# Designing an antibody against a PIN family toxin

Our target is a putative toxin of the PIN family, from a toxin-antitoxin system, and the sequence may cover just one domain. The site is a largely helical surface with adjoining loops, and our binder is an antibody Fv.

Target sequence: MKVTVDTNFLISATQWDYSVAHKLLKKFILSDAKIFITQDILDETAEVLERDFEYSKNEAKNIIEKILLFAKLIEPKQKVEIIKDDPDDNKVIECAIEPSSHYIVTYDGHLLKLKEYKGIKIMKPEGILRSFSH

Starting design: VH: QVQLQETGGGLVQPGGSMKISCVTSGFTFSIYYMSWVRQSPGKGLEWVAEIRTKSNGYTTYYAPSVKGRFTVSRDDSQNMVYLQMNNLRAEDTGIYYCAQLQPLLKYFEYWGQGTTVTVSS VL: DIVLTQTPLTLPVSPGQRATISCRASQSLIDDGVNELNWYQQKPGQPPKLLVHAASRLASGVPARFSGSGSGTDFTLTIHPVEPEDFATYYCQQSYDETRTFGGGTKLEIK

Here is the predicted structure of the unmutated complex.
């Protein structure tokens, strides 16, 4: 399974052990899922960790290095302008297109309204977690 | 290189108090859960206490055998975890390990060499 | 409280043979489809070393002769073939709840 994740997923999964994102990340790792991210997603994650969690720059860097143990960094070649209200959301779609991800896992309302883009399903962490209940 | 080193063990009389410490290096201490696990010849390994991360509210958990007597704490700026042990009993005698708990997969990845606590009259 | 019962307490085995160690939990250890059981090896004078997590996933650097299996309440650690360096005490440990309970241990000995 190939999945693309956004900043909010990474923050929730790494910082809160009670979150659905945390539980889902565990299942991704234990099922050897391919998790894809971009440098822009990592940079935003580091900024949030420093700003909102009061991590030092060195602590945030080390958290990013731990993320890179389970996620693959890609550089998208194509630009997308599907979402006008929040241009940063298009970067998540670009991340998913490049490796042909099966899913985008997000809480973002603009992304979720699309439901699907070019065969890539867009779902909340809860939706994906239920699929492991088969 | 990951290192965990416990200090502060020794001989103490029943009903006494002791504080043991663990200094860590070679990993980002602030993002790992830390536990104390003890070992005695008669009981093997026994989990004692755990302290979680700042983002999880520094929540603590205790084995029933030590709850109310032991307090685990941490100092993320010094990469230190502590165990304050009060009202010590003979059955608290053992080697005390500090161990790094992987917060996602919930296993003990790195362990110290242990410090010995002997509770004897 | 979750109780883990290991059998046997002592397992005599010759190098080259198969060793099978059992761990039984007092309740199911499945949390959201994951078996929250780990296995550790401990040699005298050393701290424990992780062998297996999530019941069946080998830790990094652990030889393929080690394997974990089982689900729910019944778990097994298998060593095949047993090598001279494998004589040690083996512990199961649950992470289903916050208490991280260990089993009583199984000492693998030269027969």
């Amino acid at each position: 399974m190939k999945v693309t994740v956004d900043t909010n997923f990474l923050i929730s999964a790494t910082q809160w052990d009670y979150s659905v994102a945390h539980k889902l990340l565990k299942k991704f790792i234990l099922s050897d899922a391919k998790i894809f991210i971009t440098q822009d997603i990592l940079d935003e994650t580091a900024e949030v960790l420093e700003r909102d969690f009061e991590y030092s720059k060195n602590e945030a860097k080390n958290i990013i290095e731990k993320i890179l143990l389970f996620a693959k960094l890609i550089e998208p070649k194509q630009k997308v302008e599907i979402i006008k209200d929040d241009p940063d959301d298009n970067k998540v779609i670009e991340c998913a297109i490049e490796p042909s991800s099966h899913y985008i896992v997000t809480y973002d309302g603009h992304l979720l309204k699309l439901k699907e883009y070019k065969g890539i399903k867009i779902m909340k962490p809860e939706g994906i977690l239920r699929s492991f209940s088969h | 290189q990951v290192q965990l080193q416990e200090t502060g063990g020794g001989l103490v009389q029943p009903g006494g108090s002791m504080k043991i410490s663990c200094v860590t290096s070679g990993f980002t201490f602030s993002i790992y859960y830390m536990s104390w696990v003890r070992q005695s010849p008669g009981k093997g390994l026994e989990w004692v206490a755990e302290i979680r991360t700042k983002s999880n509210g520094y929540t603590t958990y205790y084995a029933p055998s030590v709850k109310g007597r032991f307090t685990v704490s941490r100092d993320d700026s010094q990469n230190m975890v502590y165990l304050q042990m009060n009202n010590l009993r003979a059955e608290d005698t053992g080697i005390y390990y500090c161990a790094q708990l992987q917060p996602l997969l919930k296993y003990f990845e790195y362990w110290g060499q242990g410090t010995t606590v002997t509770v004897s009259s | 409280d979750i109780v883990l019962t290991q059998t046997p307490l002592t397992l005599p085995v010759s190098p080259g043979q198969r060793a099978t160690i059992s761990c039984r939990a007092s309740q199911s250890l499945i949390d959201d489809g994951v078996n929250e059981l780990n296995w550790y090896q401990q040699k005298p004078g050393q701290p424990p070393k992780l062998l297996v997590h999530a019941a069946s996933r080998l830790a990094s650097g652990v030889p393929a002769r080690f394997s974990g299996s089982g689900s729910g309440t019944d778990f097994t650690l298998t060593i095949h073939p047993v090598e001279p360096e494998d004589f040690a005490t083996y512990y199961c440990q649950q992470s289903y709840d916050e208490t991280r309970t260990f089993g009583g241990g199984t000492k693998l000995e030269i027969k």

The site includes a helical stretch from V20 to L30, where lysines mix with aliphatic side chains, a loop around D17, and a region from F53 to F70. Target residues carry no prefix, while H: and L: mark the antibody's heavy and light chains. Numbering runs sequentially along each chain and follows no antibody scheme.

Every structure and outcome here comes from computational prediction, with nothing measured in the lab. We compare each variant with the baseline, the best design so far.

## 1. L:A54

We begin in CDR-L2 with A to L at position L:54, where the alanine rests against the target's L30.

Computed binding goes down sharply, and the model cannot place the antibody with confidence. Leucine against leucine sounds attractive, but there may be room here only for a small side chain. We keep the starting design.

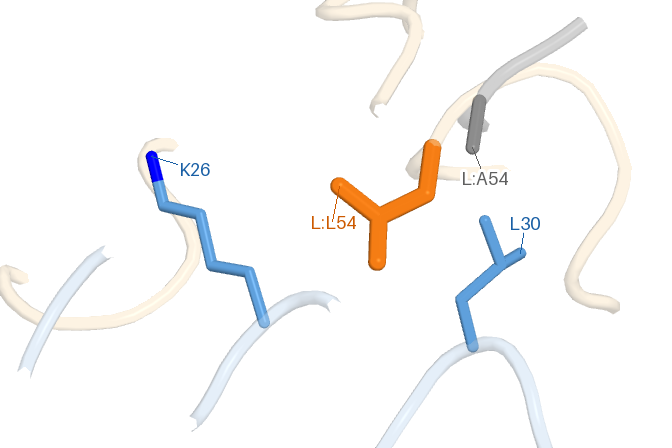
A to L at L:54 beside K26 and L30, with the old side chain in gray, the new one in orange and target residues in blue. In every panel, a dashed line is a polar contact in that particular model; the text counts only contacts that most of the models share.

## 2. H:K54

In CDR-H2, we try K to M at position H:54. The lysine forms a salt bridge with the target's E54.

The predicted effect is negative. Methionine only grazes F53. It has much of lysine's reach without the charge, so the lost bridge is the likely cost, and the lysine stays.

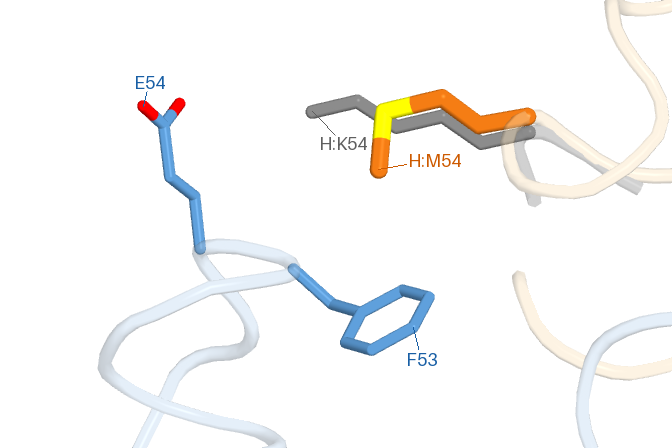
K to M at H:54, shown with F53 and E54.

## 3. H:Y32, H:Y33 and L:G33

This variant combines Y to D at position H:32, Y to R at position H:33 and G to Q at position L:33. The CDR-H1 tyrosines hydrogen-bond to and lie against K66 and D17, respectively. The glycine, in CDR-L1, just brushes K27.

Computed binding is essentially unchanged, and the baseline stands. H:D32 now forms a salt bridge with K66, H:R33 forms one with D17, and L:Q33 meets K27 and S133. Charges must give up water to pair, so these bridges may be worth no more than the contacts they replace.

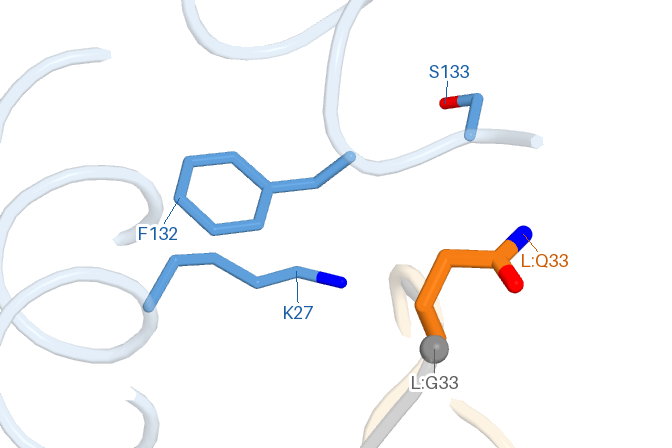
G to Q at L:33, shown with K27, F132 and S133.

## 4. H:S55, H:L104 and H:L105

Now take S to D at position H:55, L to M at position H:104 and L to F at position H:105. The serine hydrogen-bonds to Q15 and contacts F53. In CDR-H3, H:L104 sits against H22, L25 and K26, and H:L105 against L30.

Together they are predicted to destabilize the complex strongly, so we drop the variant. Methionine keeps the same neighbors, and phenylalanine adds K26 and I29. But aspartate loses the serine's hydrogen bonds, and H:N56 lets go of D17. Repulsion between the new acid and D17 is one possibility, though we cannot separate the changes here.

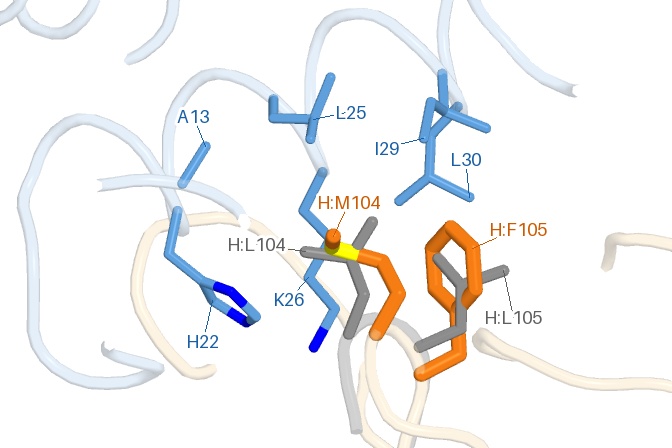
L to M at H:104 and L to F at H:105, shown with H22, L25, K26, I29 and L30.

## 5. H:L104

What about L to S at position H:104? Again, this is the leucine lying against H22, L25 and K26.

Computed binding goes down steeply, and no reliable pose emerges. Serine is short and polar, and probably leaves this nonpolar patch uncovered. The leucine stays.

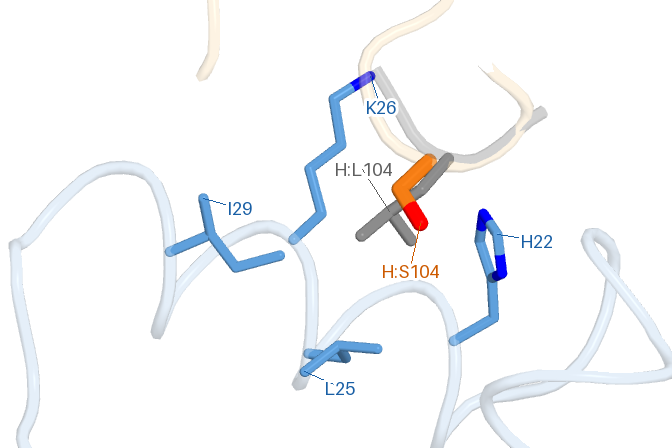
L to S at H:104, shown with H22, L25, K26 and I29.

## 6. L:G33

Here the change is G to N at position L:33, where glycine makes only glancing contact with K27.

The predicted effect is neutral, so we keep glycine. Asparagine hydrogen-bonds to the backbone of F132, near the end of the target chain. A bond at such an edge may simply replace one to water.

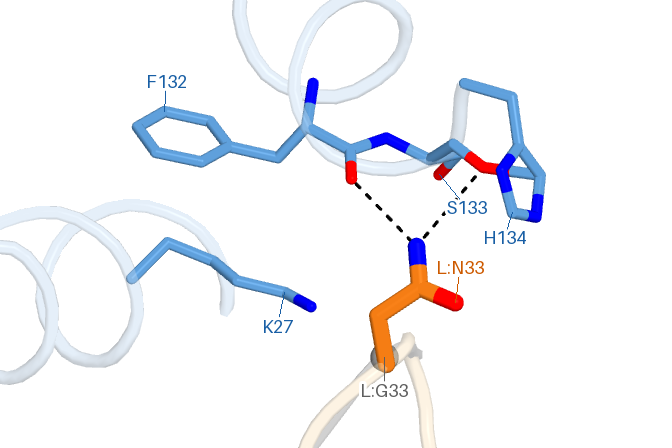
G to N at L:33, shown with K27, F132, S133 and H134.

## 7. H:L105

We take L to F at position H:105 by itself. The leucine's partner is L30.

This is predicted to stabilize the complex, and it becomes our baseline. The ring spans K26, I29 and L30, while the backbone of H:L104 gains a hydrogen bond to H22. Broader coverage of the helix's nonpolar face is the likely benefit. It also suggests that the trouble in variant 4 came from the other changes, or from the combination.

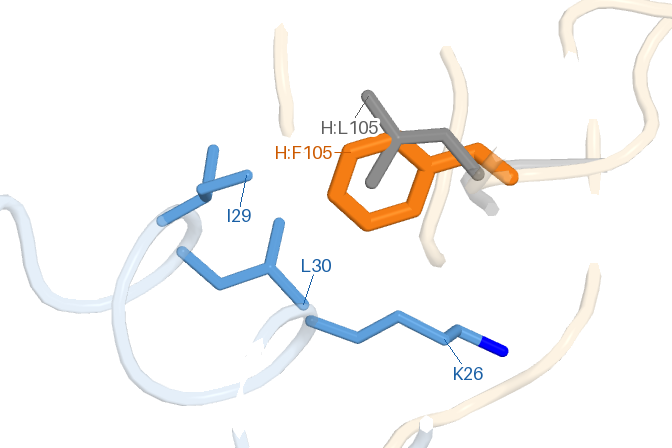
L to F at H:105, shown with K26, I29 and L30.

## 8. H:F105, L:D31 and L:D32

Consider F to S at position H:105, D to E at position L:31 and D to Q at position L:32. The phenylalanine covers K26, I29 and L30, and L:D31 skims K23. L:D32 forms a salt bridge with K23, touches L129 and hydrogen-bonds through its backbone to K27.

The predicted effect is strongly negative, and the pose becomes uncertain. Losing the ring is a plausible cause, but the CDR-L1 changes could contribute too. We carry none forward.

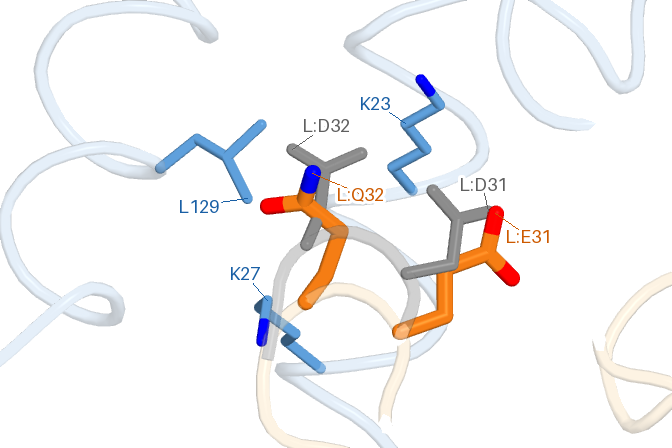
D to E at L:31 and D to Q at L:32, shown with K23, K27 and L129.

## 9. H:S55

Back in CDR-H2, we try S to P at position H:55. In the current baseline, the serine hydrogen-bonds to Q15 and Y55.

Computed binding holds about level, and serine stays. Proline nestles against F53 and Y55, so contact with those rings may make up for the missing hydrogen bonds.

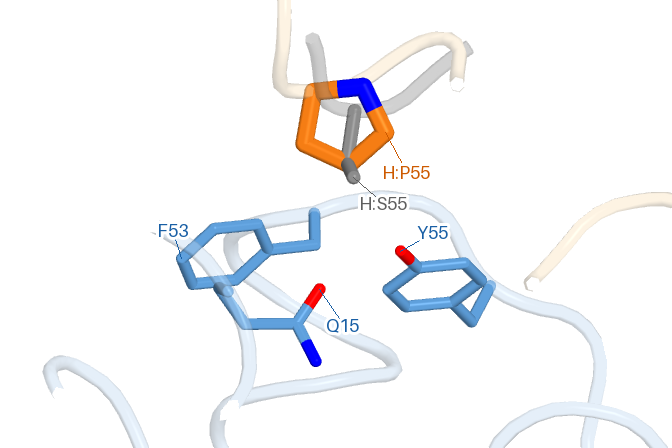
S to P at H:55, shown with Q15, F53 and Y55.

## 10. L:D32

Next is D to Y at position L:32. This aspartate pairs with K23, contacts L129 and bonds through its backbone to K27.

The predicted effect is negligible, and the baseline is unchanged. Tyrosine lies against K23 and L129, and notice that neighboring L:D31 takes over the salt bridge. That handover may explain why the charge can go.

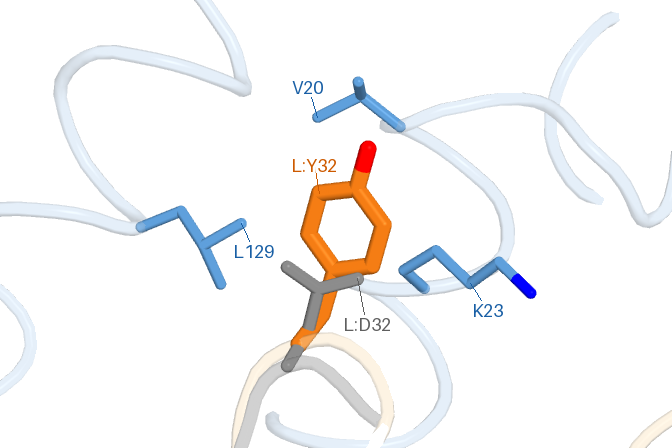
D to Y at L:32, shown with V20, K23 and L129.

## 11. H:T28, H:I31 and L:R57

This variant has T to G at position H:28, I to R at position H:31 and R to F at position L:57. The threonine touches E59 and hydrogen-bonds to N62, and the isoleucine contacts Y55, E59 and I63. The arginine, in CDR-L2, lies against L30, bonds to its backbone and pairs with the target's D32.

Computed binding goes down a long way, and we discard the set. Glycine hardly reaches N62, H:R31 retains only Y55, and phenylalanine keeps L30 without the polar bonds. H:R52 also loses its bridge to D17. Any of these losses could matter.

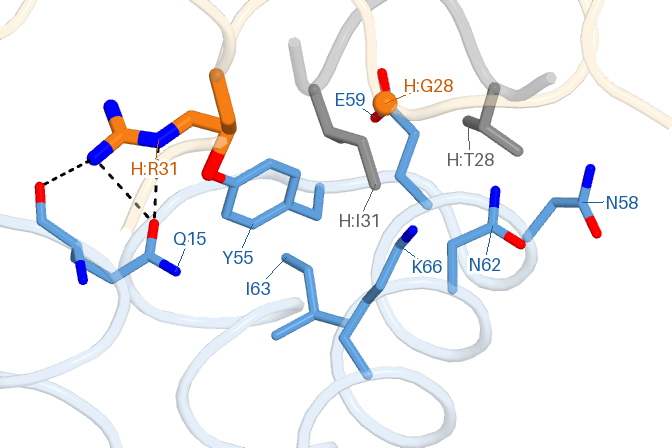
T to G at H:28 and I to R at H:31, shown with Y55, E59, N62 and I63.

## 12. H:P103

In CDR-H3, we try P to H at position H:103. The proline has only a light touch on H22.

Computed binding scarcely moves, so proline remains. Histidine contacts T14 and hydrogen-bonds to its backbone, but H:L104 loses H22 and I29. The gain at one position seems to be paid for next door.

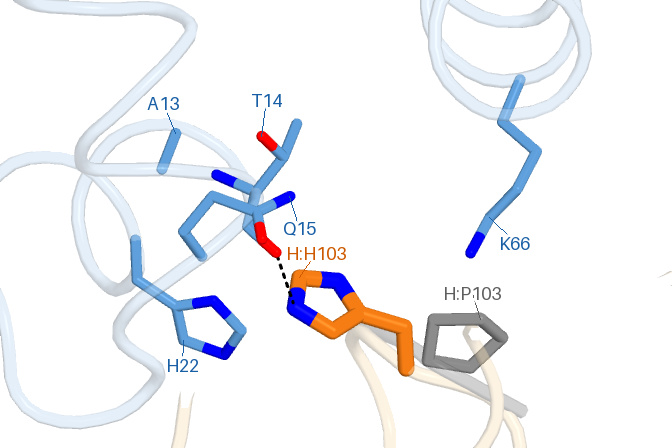
P to H at H:103, shown with T14, H22 and K66.

## 13. H:S55, H:F105 and L:R57

Here we have S to A at position H:55, F to L at position H:105 and R to K at position L:57. The serine bonds to Q15 and Y55, the ring covers K26, I29 and L30, and the arginine engages L30 and the target's D32.

The combination is predicted to destabilize the complex substantially, and we leave it behind. Alanine makes only faint contacts, leucine misses I29, and lysine holds L30 but loses the salt bridge. Undoing the change from variant 7 probably accounts for part of the drop, and we cannot apportion the rest.

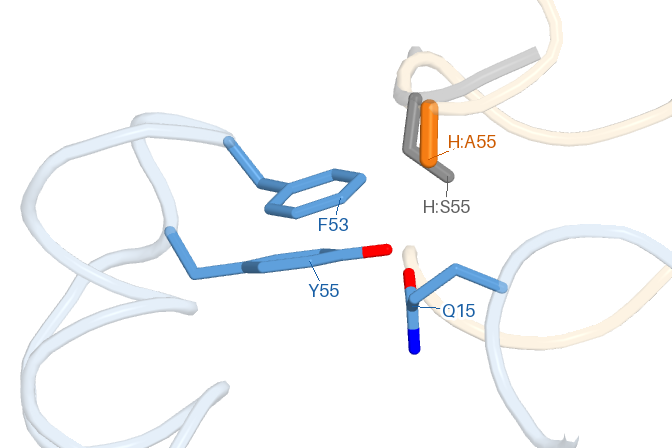
S to A at H:55, shown with Q15, F53 and Y55.

## 14. H:L104

Now we move a branch point, with L to I at position H:104. The leucine contacts H22, L25, K26 and I29, and its backbone bonds to H22.

Computed binding goes up, and we adopt the change. Isoleucine keeps the backbone bond, L25 and I29, and trades side-chain contact with H22 and K26 for F70. The two side chains are isomers, so a better fit to this nonpolar patch is the likely explanation.

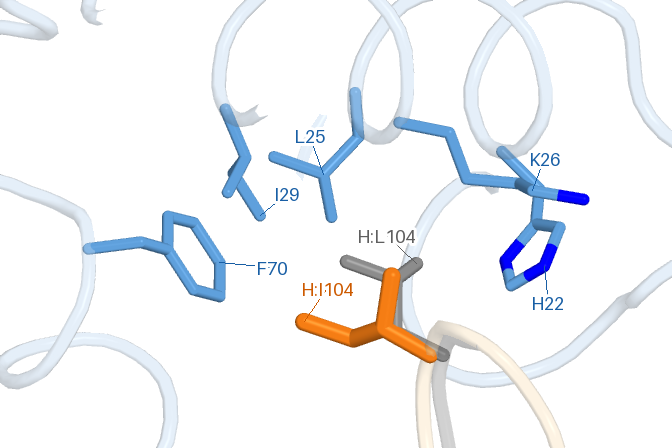
L to I at H:104, shown with H22, L25, K26, I29 and F70.

## 15. L:G33

We add a methyl group with G to A at position L:33, where glycine still just skims K27.

The predicted effect is neutral, and glycine stays. Alanine makes the same slight contact, while L:D32 loses its backbone bond to K27. With glutamine and asparagine also tolerated, this position appears to contribute little.

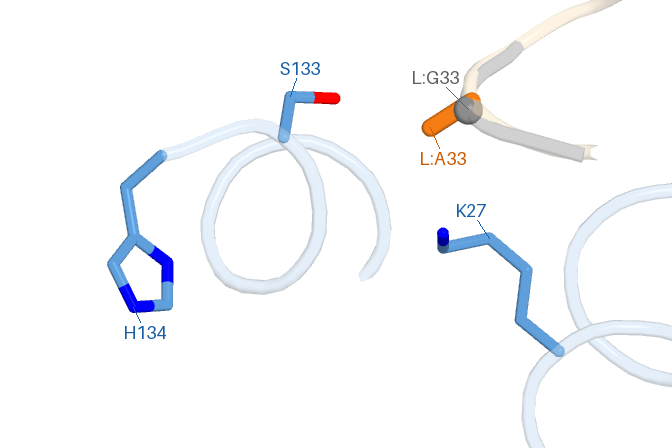
G to A at L:33, shown with K27, S133 and H134.

## 16. H:S30

In CDR-H1, we try S to F at position H:30. The serine hydrogen-bonds to E59.

This is predicted to destabilize the complex severely, so we keep serine. The ring does reach Y55, E59 and I63, but the hydrogen bond is gone, H:T28 loses its bond to N62, and H:I31 loses Y55. The added bulk seems to displace its own neighbors.

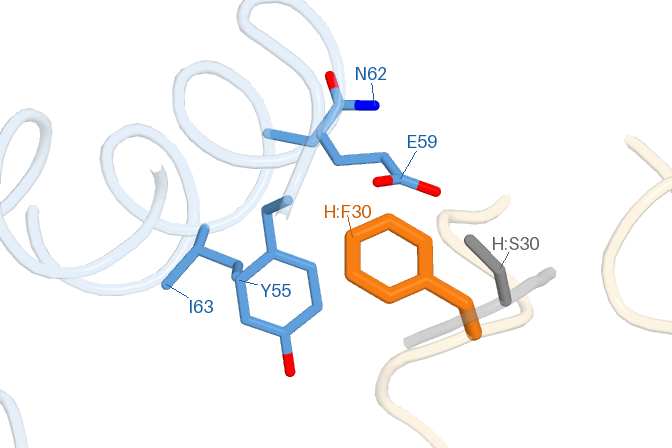
S to F at H:30, shown with Y55, E59, N62 and I63.

## 17. H:P103, H:K106 and L:D32

This variant combines P to G at position H:103, K to L at position H:106 and D to Y at position L:32. In this baseline, the proline touches K66 and the lysine forms a salt bridge with D17. The aspartate pairs with K23 and bonds through its backbone to K27.

The predicted effect is positive, and we carry the whole set forward. Glycine only brushes H22 and K66, leucine rests against D17, and tyrosine covers K23 and L129. H:S55 gains contacts with Q15, while H:I104 gives up I29 and F70. The tyrosine alone was neutral on an earlier baseline, so a resettling of CDR-H3 may be responsible, but the contacts do not clearly explain the gain.

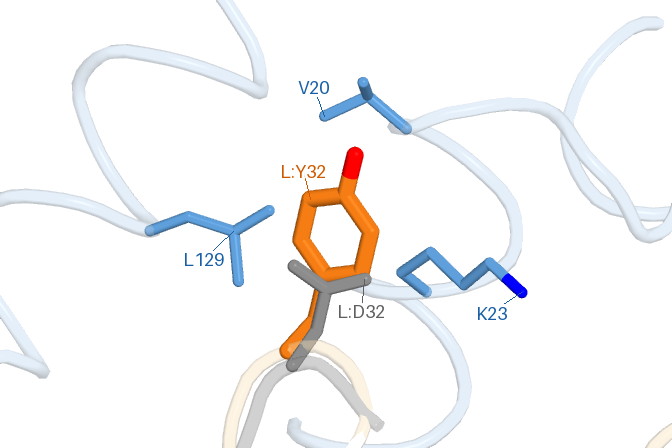
D to Y at L:32, shown with V20, K23 and L129.

## The resulting design

Variant 17 is our best design. It differs from the start at H:G103, H:I104, H:F105, H:L106 and L:Y32. Its computed binding is far stronger than the starting design's, and its interface is modelled with confidence.

Final design: VH: QVQLQETGGGLVQPGGSMKISCVTSGFTFSIYYMSWVRQSPGKGLEWVAEIRTKSNGYTTYYAPSVKGRFTVSRDDSQNMVYLQMNNLRAEDTGIYYCAQLQGIFLYFEYWGQGTTVTVSS VL: DIVLTQTPLTLPVSPGQRATISCRASQSLIDYGVNELNWYQQKPGQPPKLLVHAASRLASGVPARFSGSGSGTDFTLTIHPVEPEDFATYYCQQSYDETRTFGGGTKLEIK

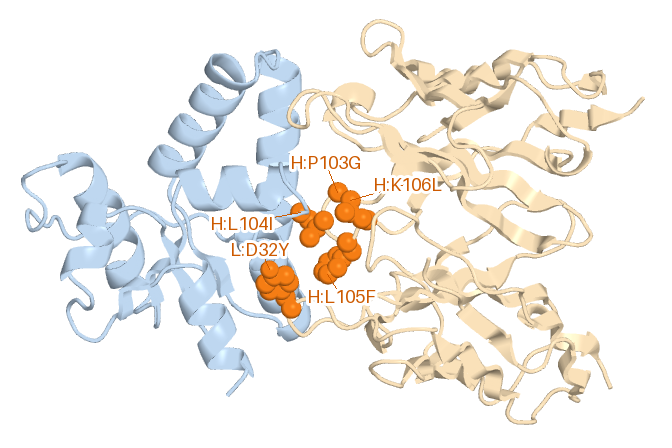
The final complex, with the target in pale blue, the binder in pale orange and the side chains that differ from the start as orange spheres.

So what does this target want? The predictions favor nonpolar CDR-H3 side chains against the helix running from H22 to L30: isoleucine at H:104 on L25, and phenylalanine at H:105 across K26, I29 and L30. Glycine at H:103, leucine at H:106 and tyrosine at L:32 are favored as a set.

Around that core, the predictions favor a small residue at L:54, serine at H:30 facing E59, and lysine at H:54 by E54. The best model also keeps H:Y33 and H:R52 on D17, and has L:D31 on K23, L:E36 on K26 and L:R57 on the target's D32, though none of these is tested alone. There appears to be freedom at L:33, and H:55 accepts proline as well as serine.

The predictions argue against bulk at L:54 or H:30, a small polar residue at H:104, and removing the charge at H:54. They also caution against chasing new contacts for their own sake, since a side chain can gain partners while its neighbors lose theirs.